Designing an antibody Fv against an HxlR family regulator

The target is an HxlR family transcriptional regulator from Pontibacillus halophilus.

Target sequence (residues named without a prefix): MDATLDVVGGKWNSAILCLLKERESLRTKEIEEAFPTLSRKVLSQCLKSLENKGVIHRKIETGATVKVTYRLSKYGRSLEEVLDTLCTWGQNHMNKE

Starting Fv (heavy chain H:, light chain L:, each numbered sequentially): VH: QVQLVESGGGVVQPGRSLRLSCAASGFTFSEYSMHWVRQAPGKGLEWVALIKEDGDNKYYSDSVKGRFTISRDNSKNTLYLQLKSLRPDDTAVYYCVGMDQTLEGIITLHWGQGTLVTVSS VL: DIQMTQSPSSLSASIGDRVTITCRASRHIFTSVNWYQHKPGRAPKLLIYEASRLAAGVPSRFSGSGSGTDFTFTISSLQPEDFATYYCQQHMYAPPAFGGGTKVDIK

Computed backbone of the complex, before any changes:
């Protein structure tokens, strides 16, 4: 059985984790722009699930404007070999613009 | 009750412009990505464009890129498609489509009945 | 851009026949395929989503299967109201492309 998919929680979670591995930290809008066919509602559900699983961290920075970013946690980075496999497969099939 | 009603179709000469509108009701319009899909006479369904919930992210098929502009006004629950530099092969019925997505996939689609655009010399 | 190759482009069948339509994606799309029925003068109707899930109110004679790149749509026993054109569409990547369609005609 693919225990990797159980940990990450499906195709969208896998795609999001691949993106965060590549780009260190991203705003919600930047993640949304990377996946045009992913609704904002499902994206929010995925991010909440990944945060609850401890795979990503949500960071709120205050200043002139409020900025919310996401990045891989220490636990999320410990999955690097698994993510590398999924990300290589995903990058070959995902069209980055 | 969910409704999507397209308007603005008609008969125009090549090179002219049209603006299509789609009035939405019965759901929270701003929560859904919106699409235009067309069908030319005797042809299959062709995806034309999509616009994400906030209106900033837009994507077009190669056949219309640079000529068509999708937009939305969430305060008016209205989707638009501006058709410029029209060609005879843009002749089609244009459908407005709303997408409802969950983790289980797209479980509800809302289609309008379509508006006909005819481009002929 | 991802292509969805649908076959056959048309078929003729009798009431009661089993009808099978296939769709192949040019790259891996998991189970991100929908199937639609389209009759002239009407809006398209969603039948199957996420490759195999039956849409609400759709009769159980319609089914779908597949994952990755190869997908199958089946009508187990063709009924008079099933003569229509059927389309697959992928939703994993933009553009969310349709297959070319399969016209199902009465024999």
């Amino acid at each position: 059985m693919d225990a990797t998919l159980d940990v990450v929680g499906g195709k969208w979670n896998s795609a999001i984790l691949c993106l965060l591995k590549e780009r260190e930290s991203l705003r919600t809008k930047e993640i949304e722009e990377a996946f045009p066919t992913l609704s904002r509602k499902v994206l929010s559900q995925c991010l909440k699930s990944l945060e609850n699983k401890g795979v990503i961290h949500r960071k709120i920075e205050t200043g002139a404007t409020v900025k919310v970013t996401y990045r891989l946690s220490k636990y999320g980075r410990s999955l690097e070999e698994v993510l590398d496999t999924l990300c290589t497969w995903g990058q070959n099939h995902m069209n980055k613009e | 009750q969910v409704q999507l009603v397209e308007s603005g179709g008609g008969v125009v000469q090549p090179g002219r412009s049209l603006r299509l509108s789609c009035a939405a009701s019965g759901f929270t319009f701003s929560e859904y990505s919106m699409h235009w899909v067309r069908q030319a006479p005797g042809k299959g369904l062709e995806w034309v464009a999509l616009i994400k919930e906030d209106g900033d992210n837009k994507y077009y098929s190669d056949s219309v890129k640079g000529r068509f502009t999708i937009s939305r006004d969430n305060s008016k629950n209205t989707l638009y498609l501006q058709l410029k530099s029209l060609r005879p092969d843009d002749t089609a019925v244009y459908y407005c489509v709303g997408m409802d997505q969950t983790l289980e996939g797209i479980i509800t689609l809302h289609w309008g009945q379509g508006t006909l655009v005819t481009v002929s010399s | 851009d991802i292509q969805m190759t649908q076959s056959p482009s048309s078929l003729s069948a009798s009431i009661g026949d089993r009808v099978t339509i296939t769709c192949r994606a040019s790259r891996h799309i998991f189970t991100s395929v929908n199937w639609y029925q389209h009759k002239p003068g009407r809006a398209p109707k969603l039948l199957i989503y996420e490759a195999s899930r039956l849409a609400a109110g759709v009769p159980s004679r319609f089914s779908g299967s597949g994952s990755g790149t190869d997908f199958t749509f089946t009508i187990s026993s063709l009924q008079p109201e099933d003569f229509a054109t059927y389309y697959c569409q992928q939703h994993m990547y933009a553009p969310p492309a349709f297959g070319g369609g399969t016209k199902v005609d009465i024999k």

All structures and binding effects here are computed, and however believable, none has been measured.

What does H:S33N + H:K52S + H:Q101E + H:L103A do to the starting design? Result: Predicted affinity rises, and this becomes the current lead. The pose shifts, and in CDR-H3, H:Glu101 trades the glutamine's contacts around Ser39 for a salt bridge to Lys11 and packing against Trp12. H:Asn33 gains a hydrogen bond to the Thr37 backbone, H:Ser52 gives up the lysine's backbone bonds, and position H:103 stays peripheral. The new charge pair plausibly helps, but this design cannot separate the mutations.

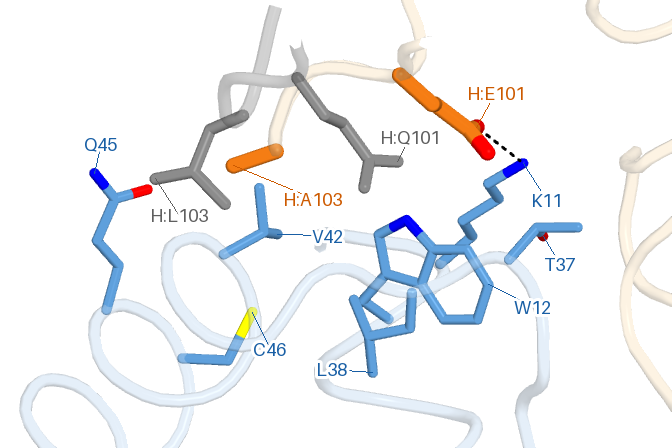
H:Q101E and H:L103A near Lys11, Trp12 and Val42, with old side chains gray, new ones orange and target residues blue. Only one of the repeated predictions is pictured each time, with dashes for its possible hydrogen bonds; only those that persist from model to model count as bonds in the text.

How does the current lead respond to H:H35N + H:D56N + H:Y59A + L:F30I? Result: The modelled interaction gets weaker. In CDR-H2, neutral H:Asn56 loses the salt bridge to Arg40, while H:Ala59 reaches neither Pro36 nor the Glu32 backbone. H:Asn35 loses only a marginal contact, and L:Ile30 keeps the phenylalanine's partners and adds Leu5, so the CDR-H2 losses are the likelier cause.

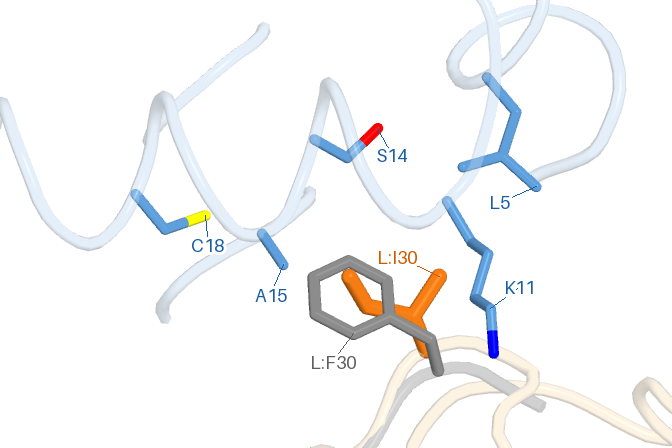
L:F30I beside Leu5, Lys11, Ser14 and Ala15.

What happens with H:Y59F + L:S32G? Result: This design is predicted to bind more weakly. Both mutations remove a hydroxyl. H:Phe59 still rests on Pro36 but cannot bond to the Glu32 backbone, and L:Gly32 in CDR-L1 loses the hydrogen bond to Lys11. The salt bridge from L:Glu50 to Lys11 also disappears, so either site could be responsible.

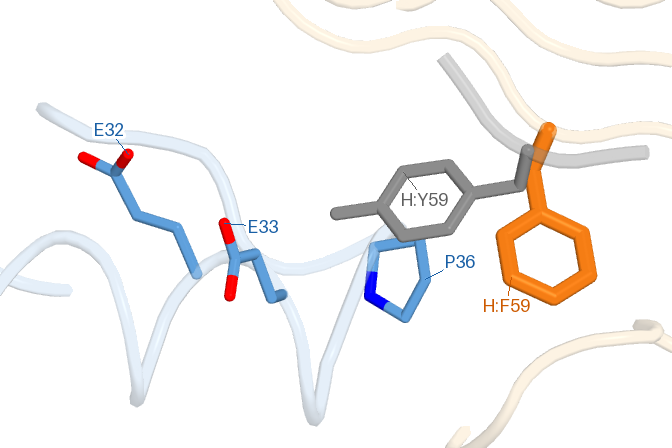
H:Y59F with Glu32, Glu33 and Pro36.

What is the effect of H:M99H in CDR-H3? Result: The mutation is predicted to be harmless, with no clear gain, and the current lead stays. Histidine lies against Thr37 as methionine does, suggesting that this contact can be made by quite different side chains.

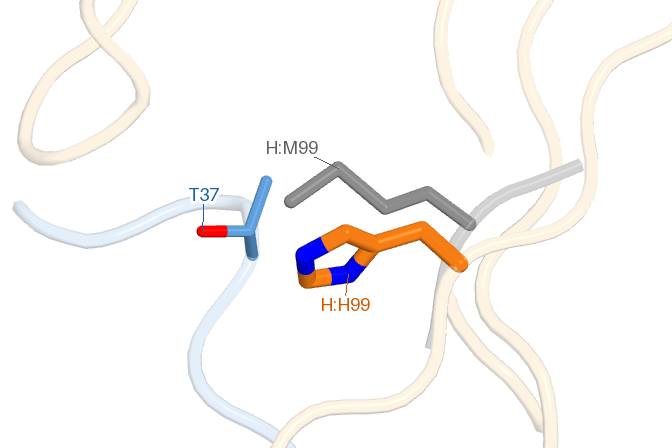
H:M99H next to Thr37.

How does H:Y59K fare? Result: Predicted affinity falls. The lysine still touches Pro36, but the hydrogen bond to the Glu32 backbone is gone, and no salt bridge to the nearby glutamates replaces it. Tyrosine probably suits this spot because its rigid ring both covers the proline and positions a hydroxyl.

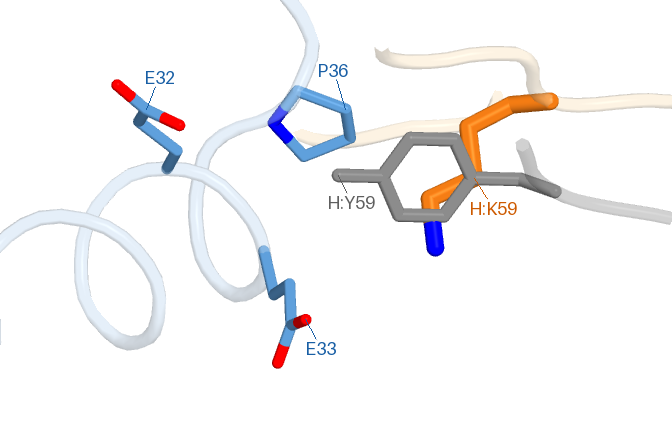
H:Y59K near Glu32, Glu33 and Pro36.

What follows from H:E101S? Result: The modelled interface deteriorates sharply. Short, uncharged serine loses both the Lys11 salt bridge and the packing on Trp12, bonding instead to the backbone of Thr37 and Ser39. These new bonds appear to be a poor substitute for glutamate's reach and charge.

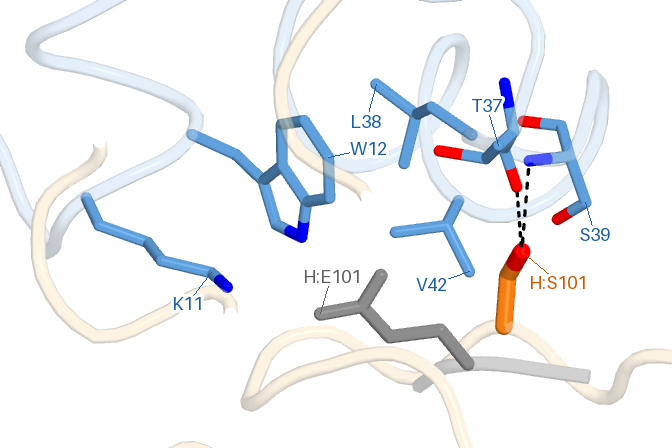
H:E101S among Lys11, Trp12, Thr37 and Ser39.

What comes of H:N33Y + H:H35Q + H:L50W + L:Y93K? Result: Predicted affinity falls steeply, and the complex has no reliable pose. In the current lead, H:Asn33 bonds to the Thr37 backbone, H:Leu50 lies against Pro36 and L:Tyr93 against Phe35. Large rings at H:33 and H:50 may crowd this target loop, but no single mutation can be blamed.

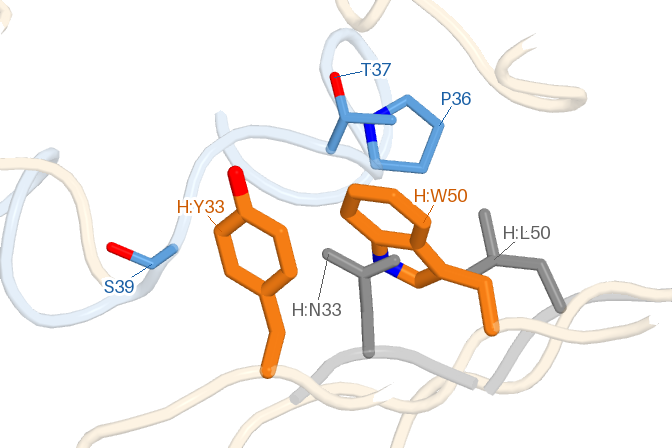
H:N33Y and H:L50W by Pro36, Thr37 and Ser39.

How does CDR-L3 take L:H91Y + L:Y93I? Result: The pair is predicted to be harmful. L:Tyr91 keeps the backbone bond to Thr37 and adds a hydrogen bond to Lys11, while L:Ile93 keeps Phe35 and also reaches Trp89. The contacts alone do not explain the decline.

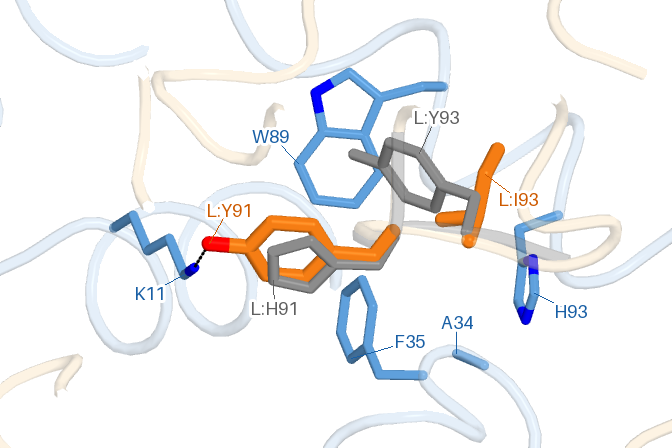
L:Y93I and L:H91Y near Lys11, Phe35 and Trp89, with the old binder laid onto the new pose.

Where does L:T31I + L:Y93P lead? Result: The modelled interaction gets much weaker, and the binder's placement becomes uncertain. L:Thr31 only grazes Lys11 in the current lead, whereas L:Tyr93 sits against Phe35. Proline removes that aromatic contact and restricts the backbone, so it may distort CDR-L3, though its effect is not isolated.

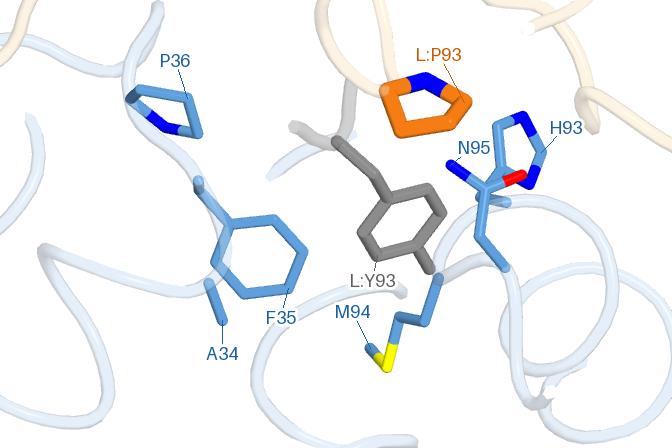
L:Y93P beside Ala34, Phe35 and Pro36.

What does L:M92L change? Result: Predicted affinity holds about level, and the current lead is kept. Leucine retains methionine's contacts with Trp12 and Phe35 but not with Ala15. Either hydrophobic side chain seems adequate against this aromatic patch.

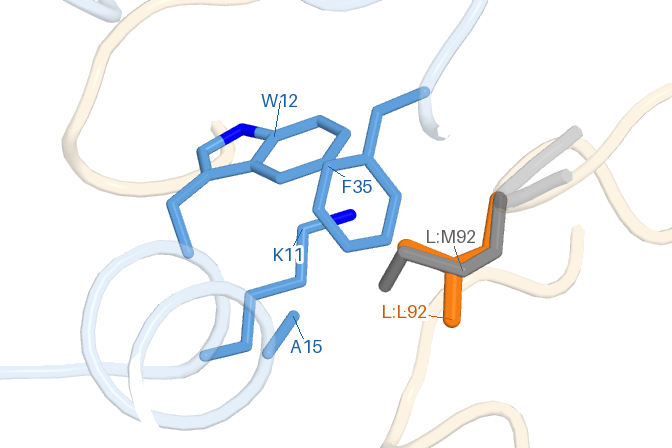
L:M92L with Trp12, Ala15 and Phe35.

What happens when H:E101Q restores the original glutamine? Result: The design is predicted to bind more weakly. Glutamine still packs against Trp12 and forms hydrogen bonds to it and to the Thr37 backbone, but the Lys11 salt bridge is lost. Since the two side chains are nearly the same shape, the negative charge itself appears to matter.

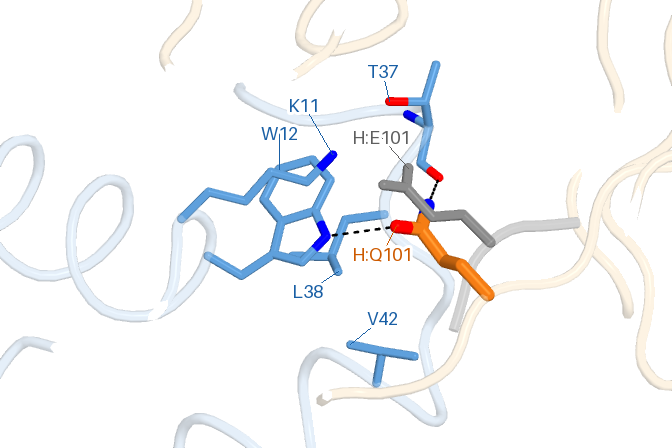
H:E101Q near Lys11, Trp12 and Thr37.

How does H:L50K in CDR-H2 compare with the current lead? Result: The modelled interface deteriorates. Lysine keeps leucine's contact with Pro36 and adds a bond to its backbone. However, H:Asn33 loses its bond to Thr37 and H:Tyr59 leaves Pro36, despite some new light-chain contacts. A long, charged side chain here seems to unsettle its neighbours.

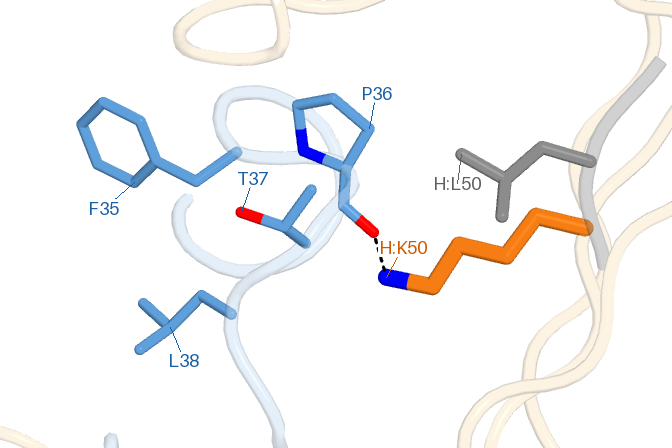
H:L50K alongside Phe35, Pro36 and Thr37.

What is the outcome of H:L50F + H:E101Y + L:H91Y + L:Y93F? Result: The design is predicted to bind far more weakly, with no trustworthy pose. The mutations alter residues that meet Pro36, Lys11, Thr37 and Phe35, respectively. Removing the charge at H:101 is a likely contributor, given the serine and glutamine results, and added bulk may compound it.

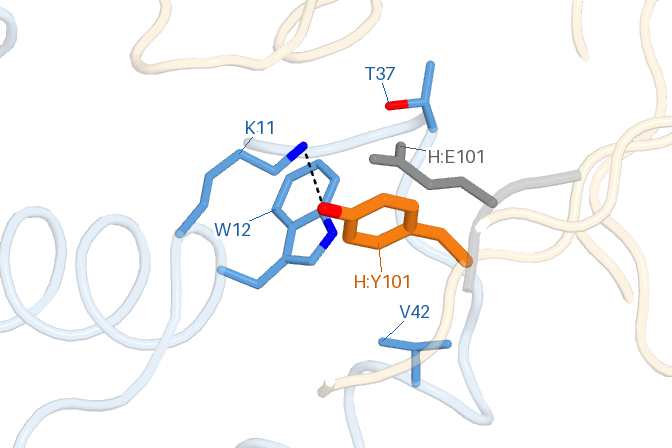
H:E101Y with Lys11, Trp12 and Thr37.

And what of H:E101Y + L:F30Q? Result: Predicted affinity falls a long way, and no dependable arrangement emerges. Tyrosine cannot replace the salt bridge to Lys11, and polar glutamine displaces the ring that covers Lys11, Ser14 and Ala15. Both changes face the same stretch of target helix, and their shares of the loss are unknown.

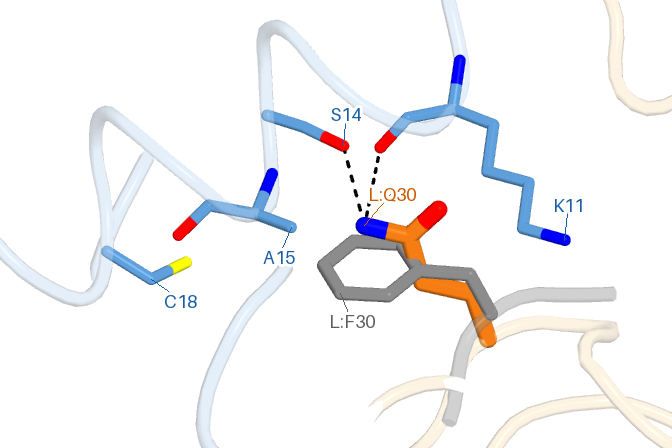
L:F30Q beside Lys11, Ser14, Ala15 and Cys18.

What does H:L50F + H:D56E + L:S32E + L:Y93V produce? Result: The combination is predicted to be very harmful, leaving the pose unresolved. The replaced residues contact Pro36, Arg40, Lys11 and Phe35, respectively. Glutamates facing Arg40 and Lys11 look electrostatically sensible, but their extra length, or the ring at H:50, may not fit.

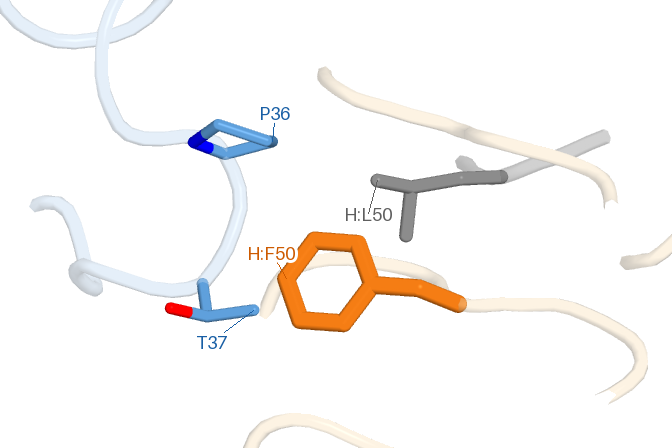
H:L50F next to Pro36 and Thr37.

What does H:L109V in CDR-H3 do? Result: The modelled interface improves, and this design becomes the current lead. Neither leucine nor valine makes steady contact with the target. Elsewhere, H:Tyr59 now bonds to the Glu33 backbone, while L:Phe30 leaves Lys11 and L:Ala94 leaves Pro36. The effect is presumably indirect, perhaps through the shape of the loop.

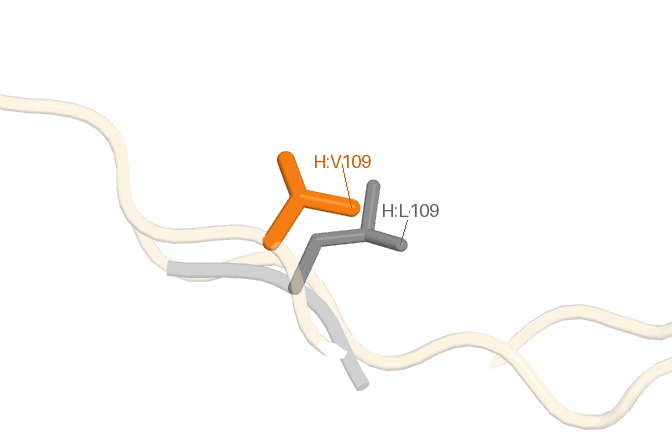
H:L109V, with no target residue close enough to be drawn.

How does the current lead fare with H:Y59N? Result: The modelled interaction gets weaker. Asparagine still touches Pro36 but loses the bond to the Glu33 backbone. It can form hydrogen bonds, yet is probably too short to make this one, which again points to tyrosine's geometry.

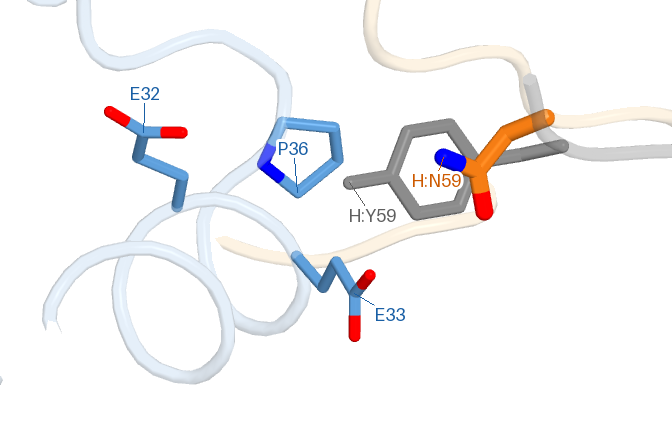
H:Y59N near Glu32, Glu33 and Pro36.

What results from H:D100K + L:S32A? Result: The design is predicted to bind more tightly and becomes the current lead. L:Ala32 packs against Lys11 where serine made a hydrogen bond, L:Met92 also meets Lys11, and L:Phe30 reaches Cys18. Position H:100 has no steady target contact with either charge. Alanine's methyl may suit the lysine's hydrocarbon stem, but the charge reversal could also help indirectly.

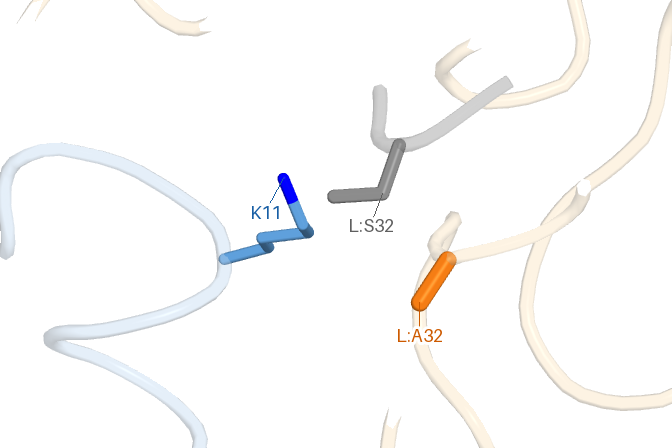
L:S32A beside Lys11.

The best design overall carries H:S33N + H:K52S + H:D100K + H:Q101E + H:L103A + H:L109V + L:S32A. It is predicted to bind far more tightly than the starting Fv, and its interface is modelled with confidence.

Its sequence is: VH: QVQLVESGGGVVQPGRSLRLSCAASGFTFSEYNMHWVRQAPGKGLEWVALISEDGDNKYYSDSVKGRFTISRDNSKNTLYLQLKSLRPDDTAVYYCVGMKETAEGIITVHWGQGTLVTVSS VL: DIQMTQSPSSLSASIGDRVTITCRASRHIFTAVNWYQHKPGRAPKLLIYEASRLAAGVPSRFSGSGSGTDFTFTISSLQPEDFATYYCQQHMYAPPAFGGGTKVDIK

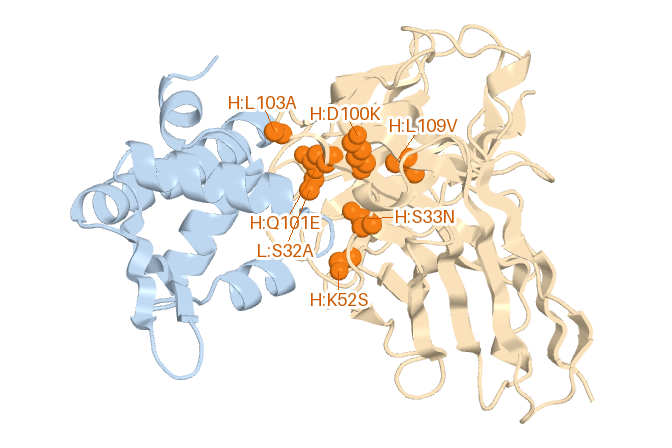
The whole final complex, with the target pale blue, the binder pale orange and side chains that differ from the start as orange spheres.

What does this target want from a binder? The predictions favor negative charge at Lys11, supplied by H:Glu101 and L:Glu50. The evidence is clearest at H:101, where glutamate also lies against Trp12 and neutral replacements lower predicted affinity. Around these charges they favor a small residue with a methyl group at L:32, a hydrophobic one such as methionine or leucine at L:92, and L:Phe30 over Ser14, Ala15 and Cys18.

Along the loop from Phe35 to Thr37, the predictions favor close packing combined with hydrogen bonds to the backbone. H:Tyr59 covers Pro36 while reaching the Glu33 backbone, H:Leu50 also meets Pro36, and H:Asn33 and L:His91 bond to Thr37. L:Tyr93 rests on Phe35, and H:99 accepts methionine or histidine. H:Asp54 and H:Asp56 pair with Arg40, though neither is tested alone. Away from the contacts, valine is favored over leucine at H:109.

The predictions argue against removing the charge at H:101, replacing H:Tyr59 or putting lysine at H:50. Large rings at H:50 and replacements of L:Tyr93 also accompany weaker predicted binding, but only in combinations, so those warnings are less certain.